Scientist: The target is the pentacotripeptide-repeat region of a PRORP domain-containing protein from malvids: MNVLLQAAPAYSNGVKPDVVTYTILMKALIRVDKFHKVPAVYEEMILSGCTPDRKARAMLRSALRYIKQAVKS

The starting nanobody, numbered sequentially, is: QVQLQESGGGLVQPGGSLRLSCAASGSDFTIYGTGWYRQTPGNQRELVATIEALGNTHYADSLKGRFTISRENAENTVYLQMNSLKPEDTAIYYCKYKVLDPGLTPLAYWGQGTQVTVSS

Predicted starting complex, target first:
Amino acid sequence: MNVLLQAAPAYSNGVKPDVVTYTILMKALIRVDKFHKVPAVYEEMILSGCTPDRKARAMLRSALRYIKQAVKS
Amino acid sequence: QVQLQESGGGLVQPGGSLRLSCAASGSDFTIYGTGWYRQTPGNQRELVATIEALGNTHYADSLKGRFTISRENAENTVYLQMNSLKPEDTAIYYCKYKVLDPGLTPLAYWGQGTQVTVSS
């Protein structure tokens, strides 16, 4: 399932997503405590041909720390 | 580097059950998704089931509740419990791990494949 089709209607309308679109989605997931879903969005950003920026990488690192702690306990 | 070891396949009669296992070993990675796929000769691998890092599961519609994916976090091992097996389930089953390395590169690792044969 393409995550952008569920969360970013502009993608479903044929507009090509850019880094800002993906980072907005990643930020929204973090805001609602769905850190575990951030890596899939990051992967989709790369598969779509976008280059992650500093903010995207920082959000991913935060999500990975959350996942590591949650799995460890 | 991630190494995967699959086990649990084999020959079983229709209506029988098998439990597949896939253990991941290695260092310096974070698993964010795991799944089972299967492949028959002449066809592409098809999705069977996935499990997200925190336990949410998804299944291909064709399974009709006969298979269950689960994970043991302490051992980095994912399982596929297959019940009510049919000849149509005969395939090579592959586990797949989706990971992020320290450089934040999404990587996929595949198991070696394990044969499941359902036949009288």
């Amino acid at each position: 399932m393409n995550v952008l089709l569920q969360a970013a209607p502009a993608y479903s309308n044929g507009v090509k997503p850019d880094v800002v679109t993906y980072t907005i989605l990643m930020k929204a997931l973090i805001r609602v405590d769905k850190f575990h879903k951030v890596p899939a969005v990051y992967e989709e950003m790369i598969l779509s041909g976008c280059t992650p920026d500093r903010k995207a990488r920082a959000m991913l690192r935060s999500a990975l720390r959350y996942i590591k702690q949650a799995v460890k306990s | 580097q991630v190494q995967l070891q699959e086990s649990g396949g084999g020959l079983v009669q229709p209506g029988g059950s098998l439990r597949l296992s896939c253990a991941a070993s290695g260092s310096d990675f974070t698993i964010y998704g795991t799944g089972w796929y299967r492949q028959t000769p002449g066809n592409q691998r098809e999705l069977v089931a996935t499990i997200e890092a925190l336990g949410n599961t998804h299944y291909a519609d064709s399974l009709k509740g006969r298979f269950t994916i689960s994970r043991e976090n302490a051992e980095n091992t994912v399982y596929l419990q297959m019940n009510s097996l049919k000849p149509e389930d005969t395939a090579i089953y592959y586990c797949k791990y989706k990971v992020l390395d320290p450089g934040l590169t999404p990587l996929a690792y595949w198991g070696q494949g394990t044969q499941v044969t359902v036949s009288s």

Colleague: All structures and binding effects here are a model's predictions, presumably reasonable but not measured.

Scientist: In the binder, CDR1's Tyr32 touches the target's Pro39 and hydrogen-bonds to Glu43, while CDR3's Leu104 lies against its Arg57, Leu60 and Arg61. How does p.Tyr32Phe/p.Leu104Ile stack up against the start?

Colleague: Behind it in predicted binding. Phe32 touches Pro39, Ala40 and Glu43 but has no hydroxyl for the hydrogen bond, and Ile104 loses Arg57. Either loss could be responsible.

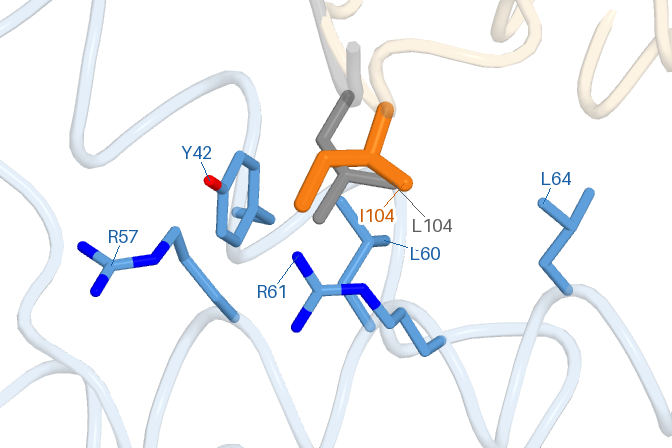
The p.Leu104Ile swap near target Arg57, Leu60 and Arg61, with old side chain gray, new orange and target residues blue. Throughout, dashed lines are the polar contacts of just the one model drawn; the text goes by what most predictions agree on, which may be fewer bonds.

Scientist: Val99 in CDR3 makes no stable contact with the target. Is p.Val99Phe an upgrade?

Colleague: No, it's a predicted downgrade. Phe99 makes none either, so contacts don't explain it. The larger ring may disturb the loop's shape.

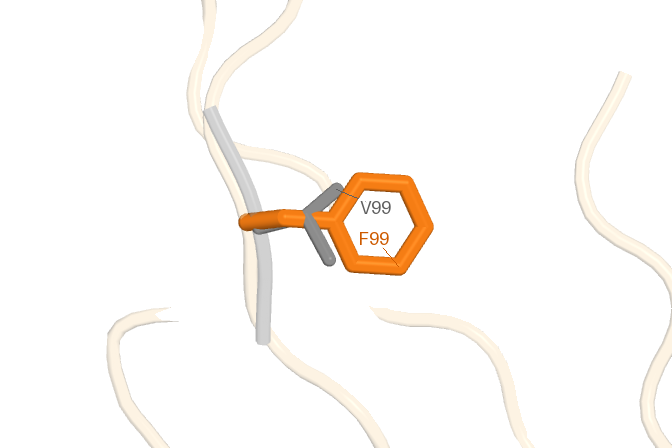
The p.Val99Phe swap, with no target residue close enough to draw.

Scientist: Glu52 in CDR2 forms a salt bridge with the target's Lys37, and Lys98 in CDR3 forms one with its Glu43. Does binding get worse or better with p.Glu52Asp/p.Lys98Ser?

Colleague: Much worse, most likely: the model can't place the binder reliably. Aspartate keeps the charge with less reach, and serine has no charge, so both bridges may be compromised.

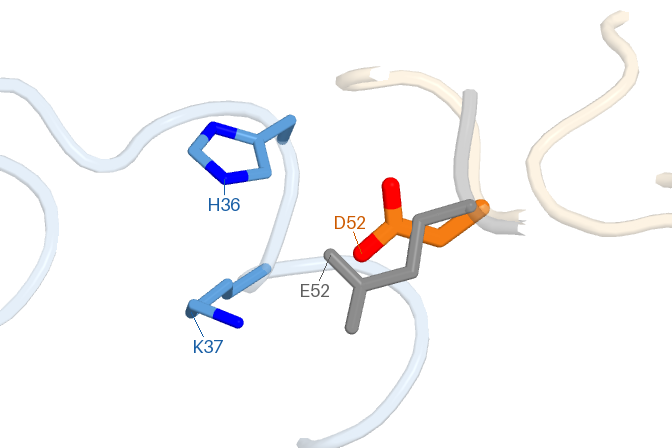
The p.Glu52Asp swap overlaid on the earlier pose, near target His36 and Lys37.

Scientist: The binder's Tyr32 and Lys98 both bond to the target's Glu43. Is p.Tyr32Phe/p.Lys98Tyr worse at binding than the current lead?

Colleague: Yes, it's predicted to be far worse, with no dependable binding arrangement. Removing both the original hydroxyl and the positive charge plausibly leaves Glu43 poorly partnered, though the two effects can't be separated.

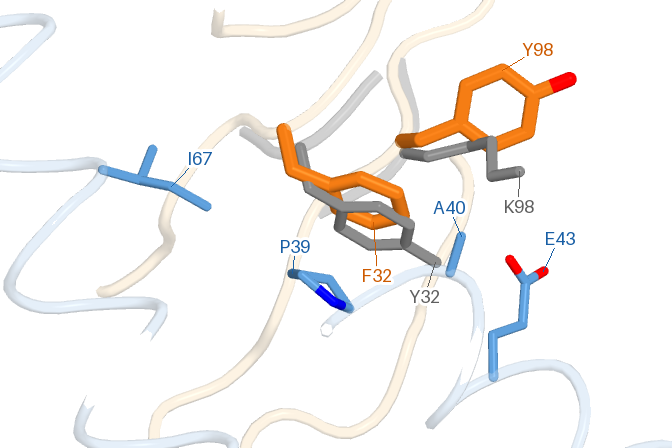
The p.Tyr32Phe/p.Lys98Tyr swaps overlaid on the earlier pose, near target Pro39, Ala40 and Glu43.

Scientist: Ile31 in CDR1 just grazes the target's Ile67, and Pro106 in CDR3 rests on its Tyr42, Glu43 and Ile46. How does binding shift, if at all, with p.Ile31Pro/p.Pro106Gly?

Colleague: It shifts sharply downward in the prediction, and the binder's position becomes uncertain. Glycine gives up proline's packing surface and rigidity, while a new proline could distort CDR1. Either might do the damage.

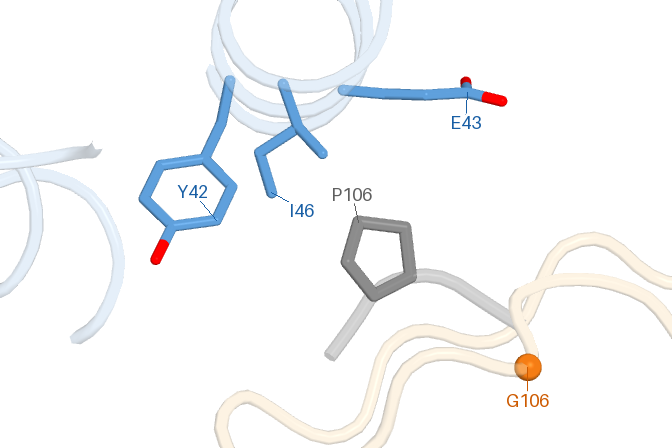
The p.Pro106Gly swap overlaid on the earlier pose, near target Tyr42, Glu43 and Ile46.

Scientist: Does p.Glu52Leu/p.Leu104Val do anything to binding? It changes the partner of the target's Lys37 and the leucine against its Arg57, Leu60 and Arg61.

Colleague: Yes, it's expected to weaken it greatly, and no convincing complex emerges. Leucine cannot form a salt bridge, and valine may be too short to cover that target patch.

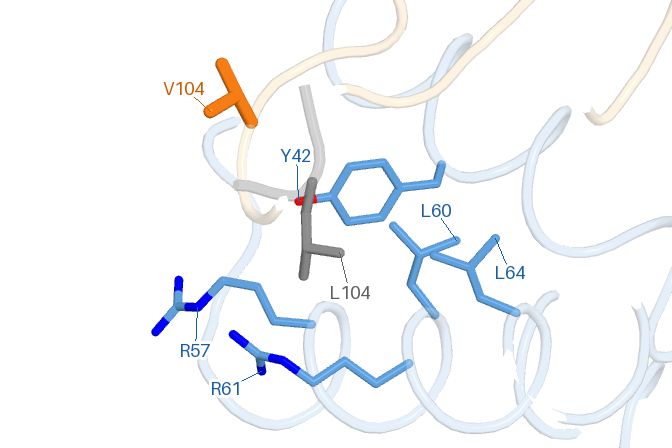
The p.Leu104Val swap overlaid on the earlier pose, near target Arg57, Leu60 and Arg61.

Scientist: Leu100 in CDR3 nestles against the target's Pro39, Leu60 and Leu64, and Leu104 also touches Leu60, along with Arg57 and Arg61. How does p.Leu100Glu/p.Leu104Asp compare with the current lead?

Colleague: It's predicted to fall far behind, without a trustworthy placement. The arginines might suit an acid, but burying carboxylates against leucines and proline probably costs too much, since charged groups must shed their water.

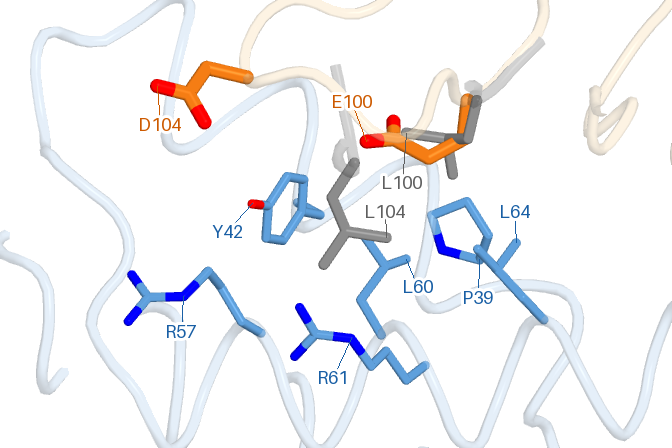
The p.Leu100Glu/p.Leu104Asp swaps overlaid on the earlier pose, near target Pro39, Leu60, Arg61 and Leu64.

Scientist: Leu54 in CDR2 leans on the target's His36 and Tyr66. Is p.Leu54Arg an improvement?

Colleague: No, it's a step down in modelled binding. Arg54 keeps only His36. I suspect a long, positive side chain is a poor fit there, so close to the target's Lys37.

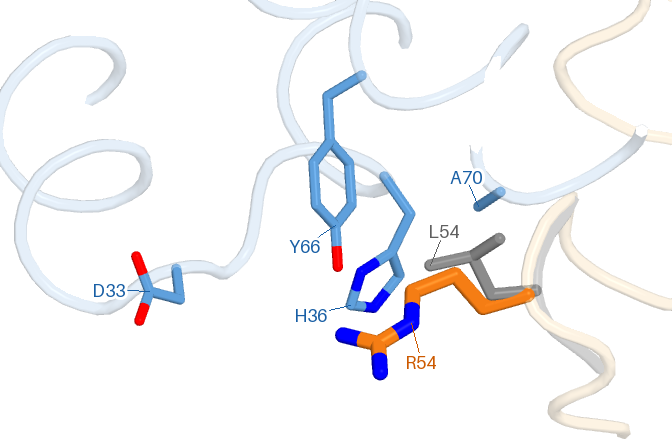
The p.Leu54Arg swap near target Asp33, His36 and Tyr66.

Scientist: What about p.Glu52Asp/p.Leu104Ile, again changing the bridge to the target's Lys37 and the packing on its Arg57, Leu60 and Arg61? Worse or better?

Colleague: Much worse, most likely. Asp52 loses the bridge and only brushes His36, while Ile104 again loses Arg57. The earlier design with Ile104 suffers less, which hints that glutamate's reach matters, though neither swap appears alone.

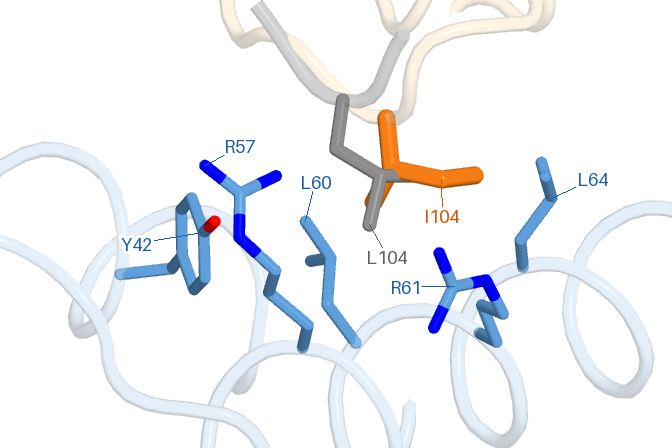
The p.Leu104Ile swap near target Arg57, Leu60 and Arg61.

Scientist: Take p.Tyr32Asn/p.Leu104Met, replacing the tyrosine on the target's Pro39 and Glu43 and that same leucine on its Arg57, Leu60 and Arg61. Is it a poorer binder?

Colleague: Yes, far poorer by prediction, and the docking is unreliable. Asparagine can hydrogen-bond but probably lacks tyrosine's reach and packing surface. Flexible methionine may contribute too.

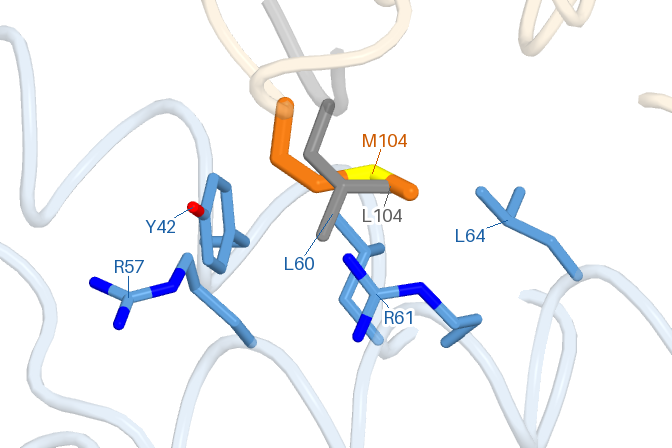
The p.Leu104Met swap near target Arg57, Leu60 and Arg61.

Scientist: In CDR1, Thr30 touches the target's Leu64 and Lys68, and Gly33 has no lasting contact. Which way, if any, does p.Thr30Val/p.Gly33Tyr shift binding?

Colleague: Upward, in the model, so this becomes the current lead. Val30 keeps both contacts, Tyr33 makes no stable ones, and the binder's Lys98 now packs against Glu43 as well as bridging to it. Trading threonine's hydroxyl for a methyl may suit Leu64, or Tyr33 may steady the loops. Neither can take sole credit.

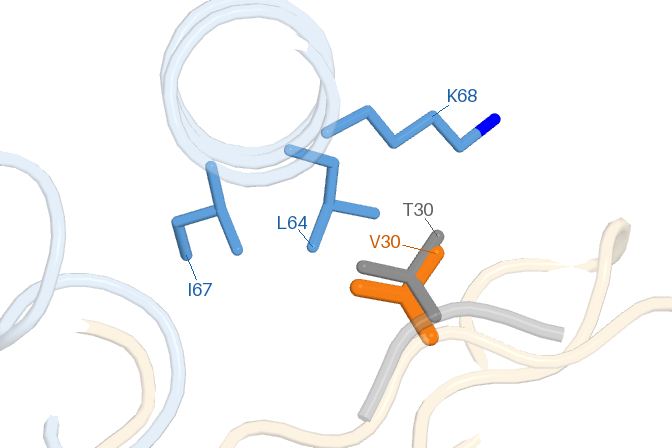
The p.Thr30Val swap near target Leu64, Ile67 and Lys68.

Scientist: Building on that, Gly103 in CDR3 has no consistent target contact. Does p.Gly103Glu affect binding at all?

Colleague: Yes, it's predicted to weaken it severely. Glu103 gains a salt bridge to the target's Arg61, the binder's Pro102 picks up Arg57 and Leu60, and Leu100 picks up Tyr42. But Leu100 loses Leu64, Leu104 loses a contact with Tyr42, and the bridge from Glu52 to Lys37 breaks. Glycine's flexibility may be what lets the loop seat properly.

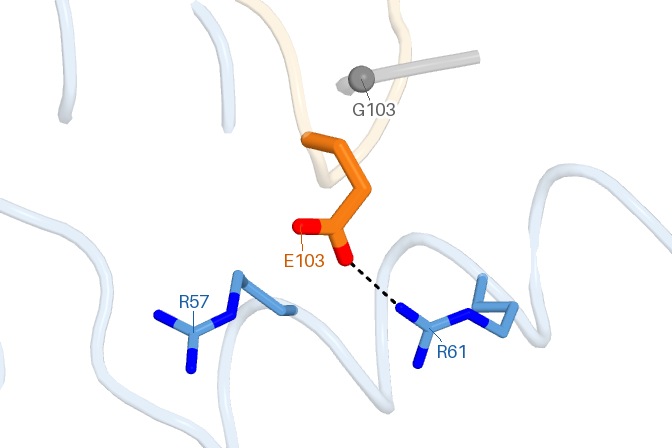
The p.Gly103Glu swap near target Arg57 and Arg61.

Scientist: Ala53 in CDR2 sits against the target's Ile67. Where does p.Ala53Glu stand against the current lead?

Colleague: Behind it in expected binding. Glu53 keeps Ile67 and adds Val71, but both are hydrophobic, so the extra contact probably doesn't repay placing a charge there.

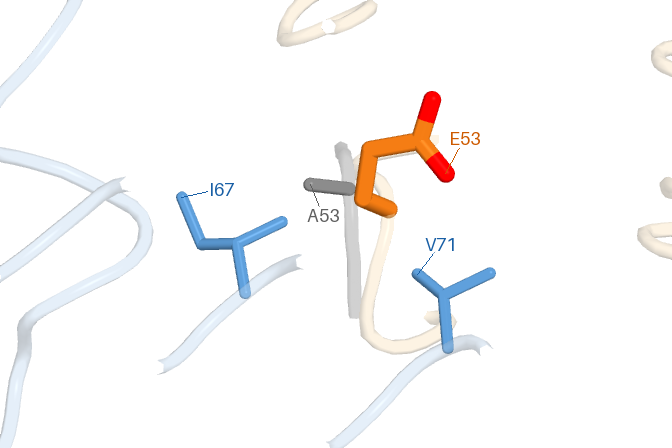
The p.Ala53Glu swap near target Ile67 and Val71.

Scientist: Is p.Pro106Gln, replacing the proline on the target's Tyr42, Glu43 and Ile46, an upgrade?

Colleague: No, it's a major predicted downgrade, leaving the binder with no credible placement. This swap stands alone, so position 106 itself matters, probably because proline's ring both fits that helical surface and braces CDR3.

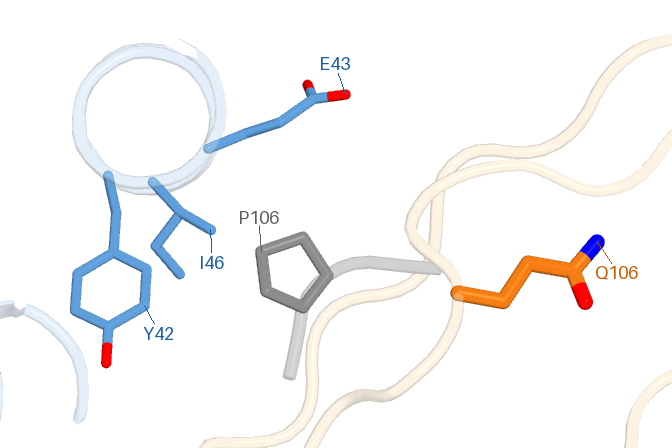
The p.Pro106Gln swap overlaid on the earlier pose, near target Tyr42, Glu43 and Ile46.

Scientist: Back to Leu100, against the target's Pro39, Leu60 and Leu64. Is binding worse or better with p.Leu100Ile?

Colleague: Better, most likely, and it joins Val30 and Tyr33 in the current lead. Ile100 touches the same residues, and the binder's Leu104 loses Tyr42, so contacts don't explain the gain. Isoleucine branches nearer the backbone, which may improve the fit or stiffen the loop.

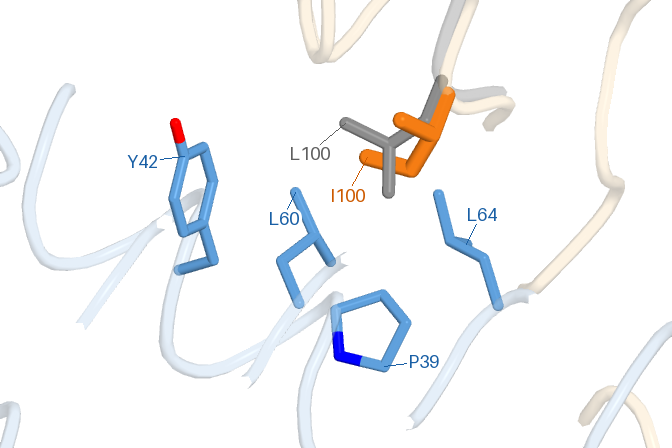
The p.Leu100Ile swap near target Pro39, Leu60 and Leu64.

Scientist: Is p.Leu54Val, shortening the side chain on the target's His36 and Tyr66, worse than the current lead?

Colleague: No, it's predicted to be about equivalent, and Leu54 stays. Val54 keeps only His36, just as arginine does. That suggests the Tyr66 contact is dispensable and arginine's problem is its charge or bulk.

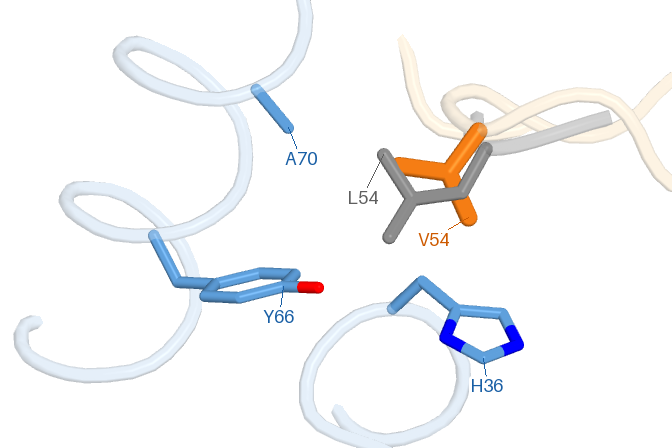
The p.Leu54Val swap near target His36 and Tyr66.

Scientist: With Ala53 on the target's Ile67, and Leu104 on its Arg57, Leu60 and Arg61, how does binding shift with p.Ala53Tyr/p.Leu104Asp?

Colleague: Steeply downward, by prediction. Tyr53 packs against Ile67 and Val71 and hydrogen-bonds to their backbone. Asp104 bridges to Arg61, makes a backbone hydrogen bond with Tyr42 and keeps Leu60, but loses Arg57. A charge beside Leu60 or crowding at position 53 may outweigh the new bonds.

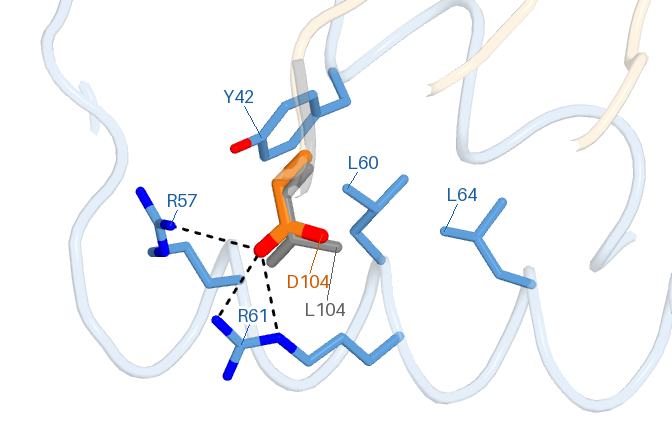
The p.Leu104Asp swap near target Tyr42, Leu60 and Arg61.

Scientist: Which design comes out best overall?

Colleague: The one carrying p.Thr30Val/p.Gly33Tyr/p.Leu100Ile, with a confidently modelled interface and far better predicted binding than the start: QVQLQESGGGLVQPGGSLRLSCAASGSDFVIYYTGWYRQTPGNQRELVATIEALGNTHYADSLKGRFTISRENAENTVYLQMNSLKPEDTAIYYCKYKVIDPGLTPLAYWGQGTQVTVSS

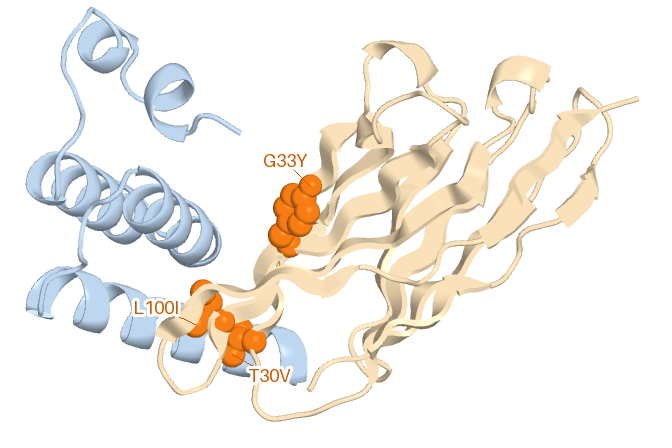
The whole final complex, target pale blue and binder pale orange, with side chains that differ from the start as orange spheres.

Scientist: So what does this target want from a binder?

Colleague: The predictions favor nonpolar packing against its helices. That means Ile100 on the target's Pro39, Leu60 and Leu64, Pro106 on its Tyr42, Glu43 and Ile46, and Leu104 on its Arg57, Leu60 and Arg61. Val30, introduced together with Tyr33, covers its Leu64, Ile67 and Lys68. Position 53 seems to suit alanine, and 54 accepts leucine or valine.

They also favor keeping the polar pairings: the binder's Glu52 with the target's Lys37, and its Tyr32 and Lys98 with the target's Glu43. The evidence for those and for Leu104 comes from paired swaps, so it is less direct.

They argue against shortening those polar side chains, replacing Pro106 or Gly103, adding bulk at 99, or putting charges on hydrophobic patches. A new salt bridge or an extra contact doesn't by itself improve predicted binding.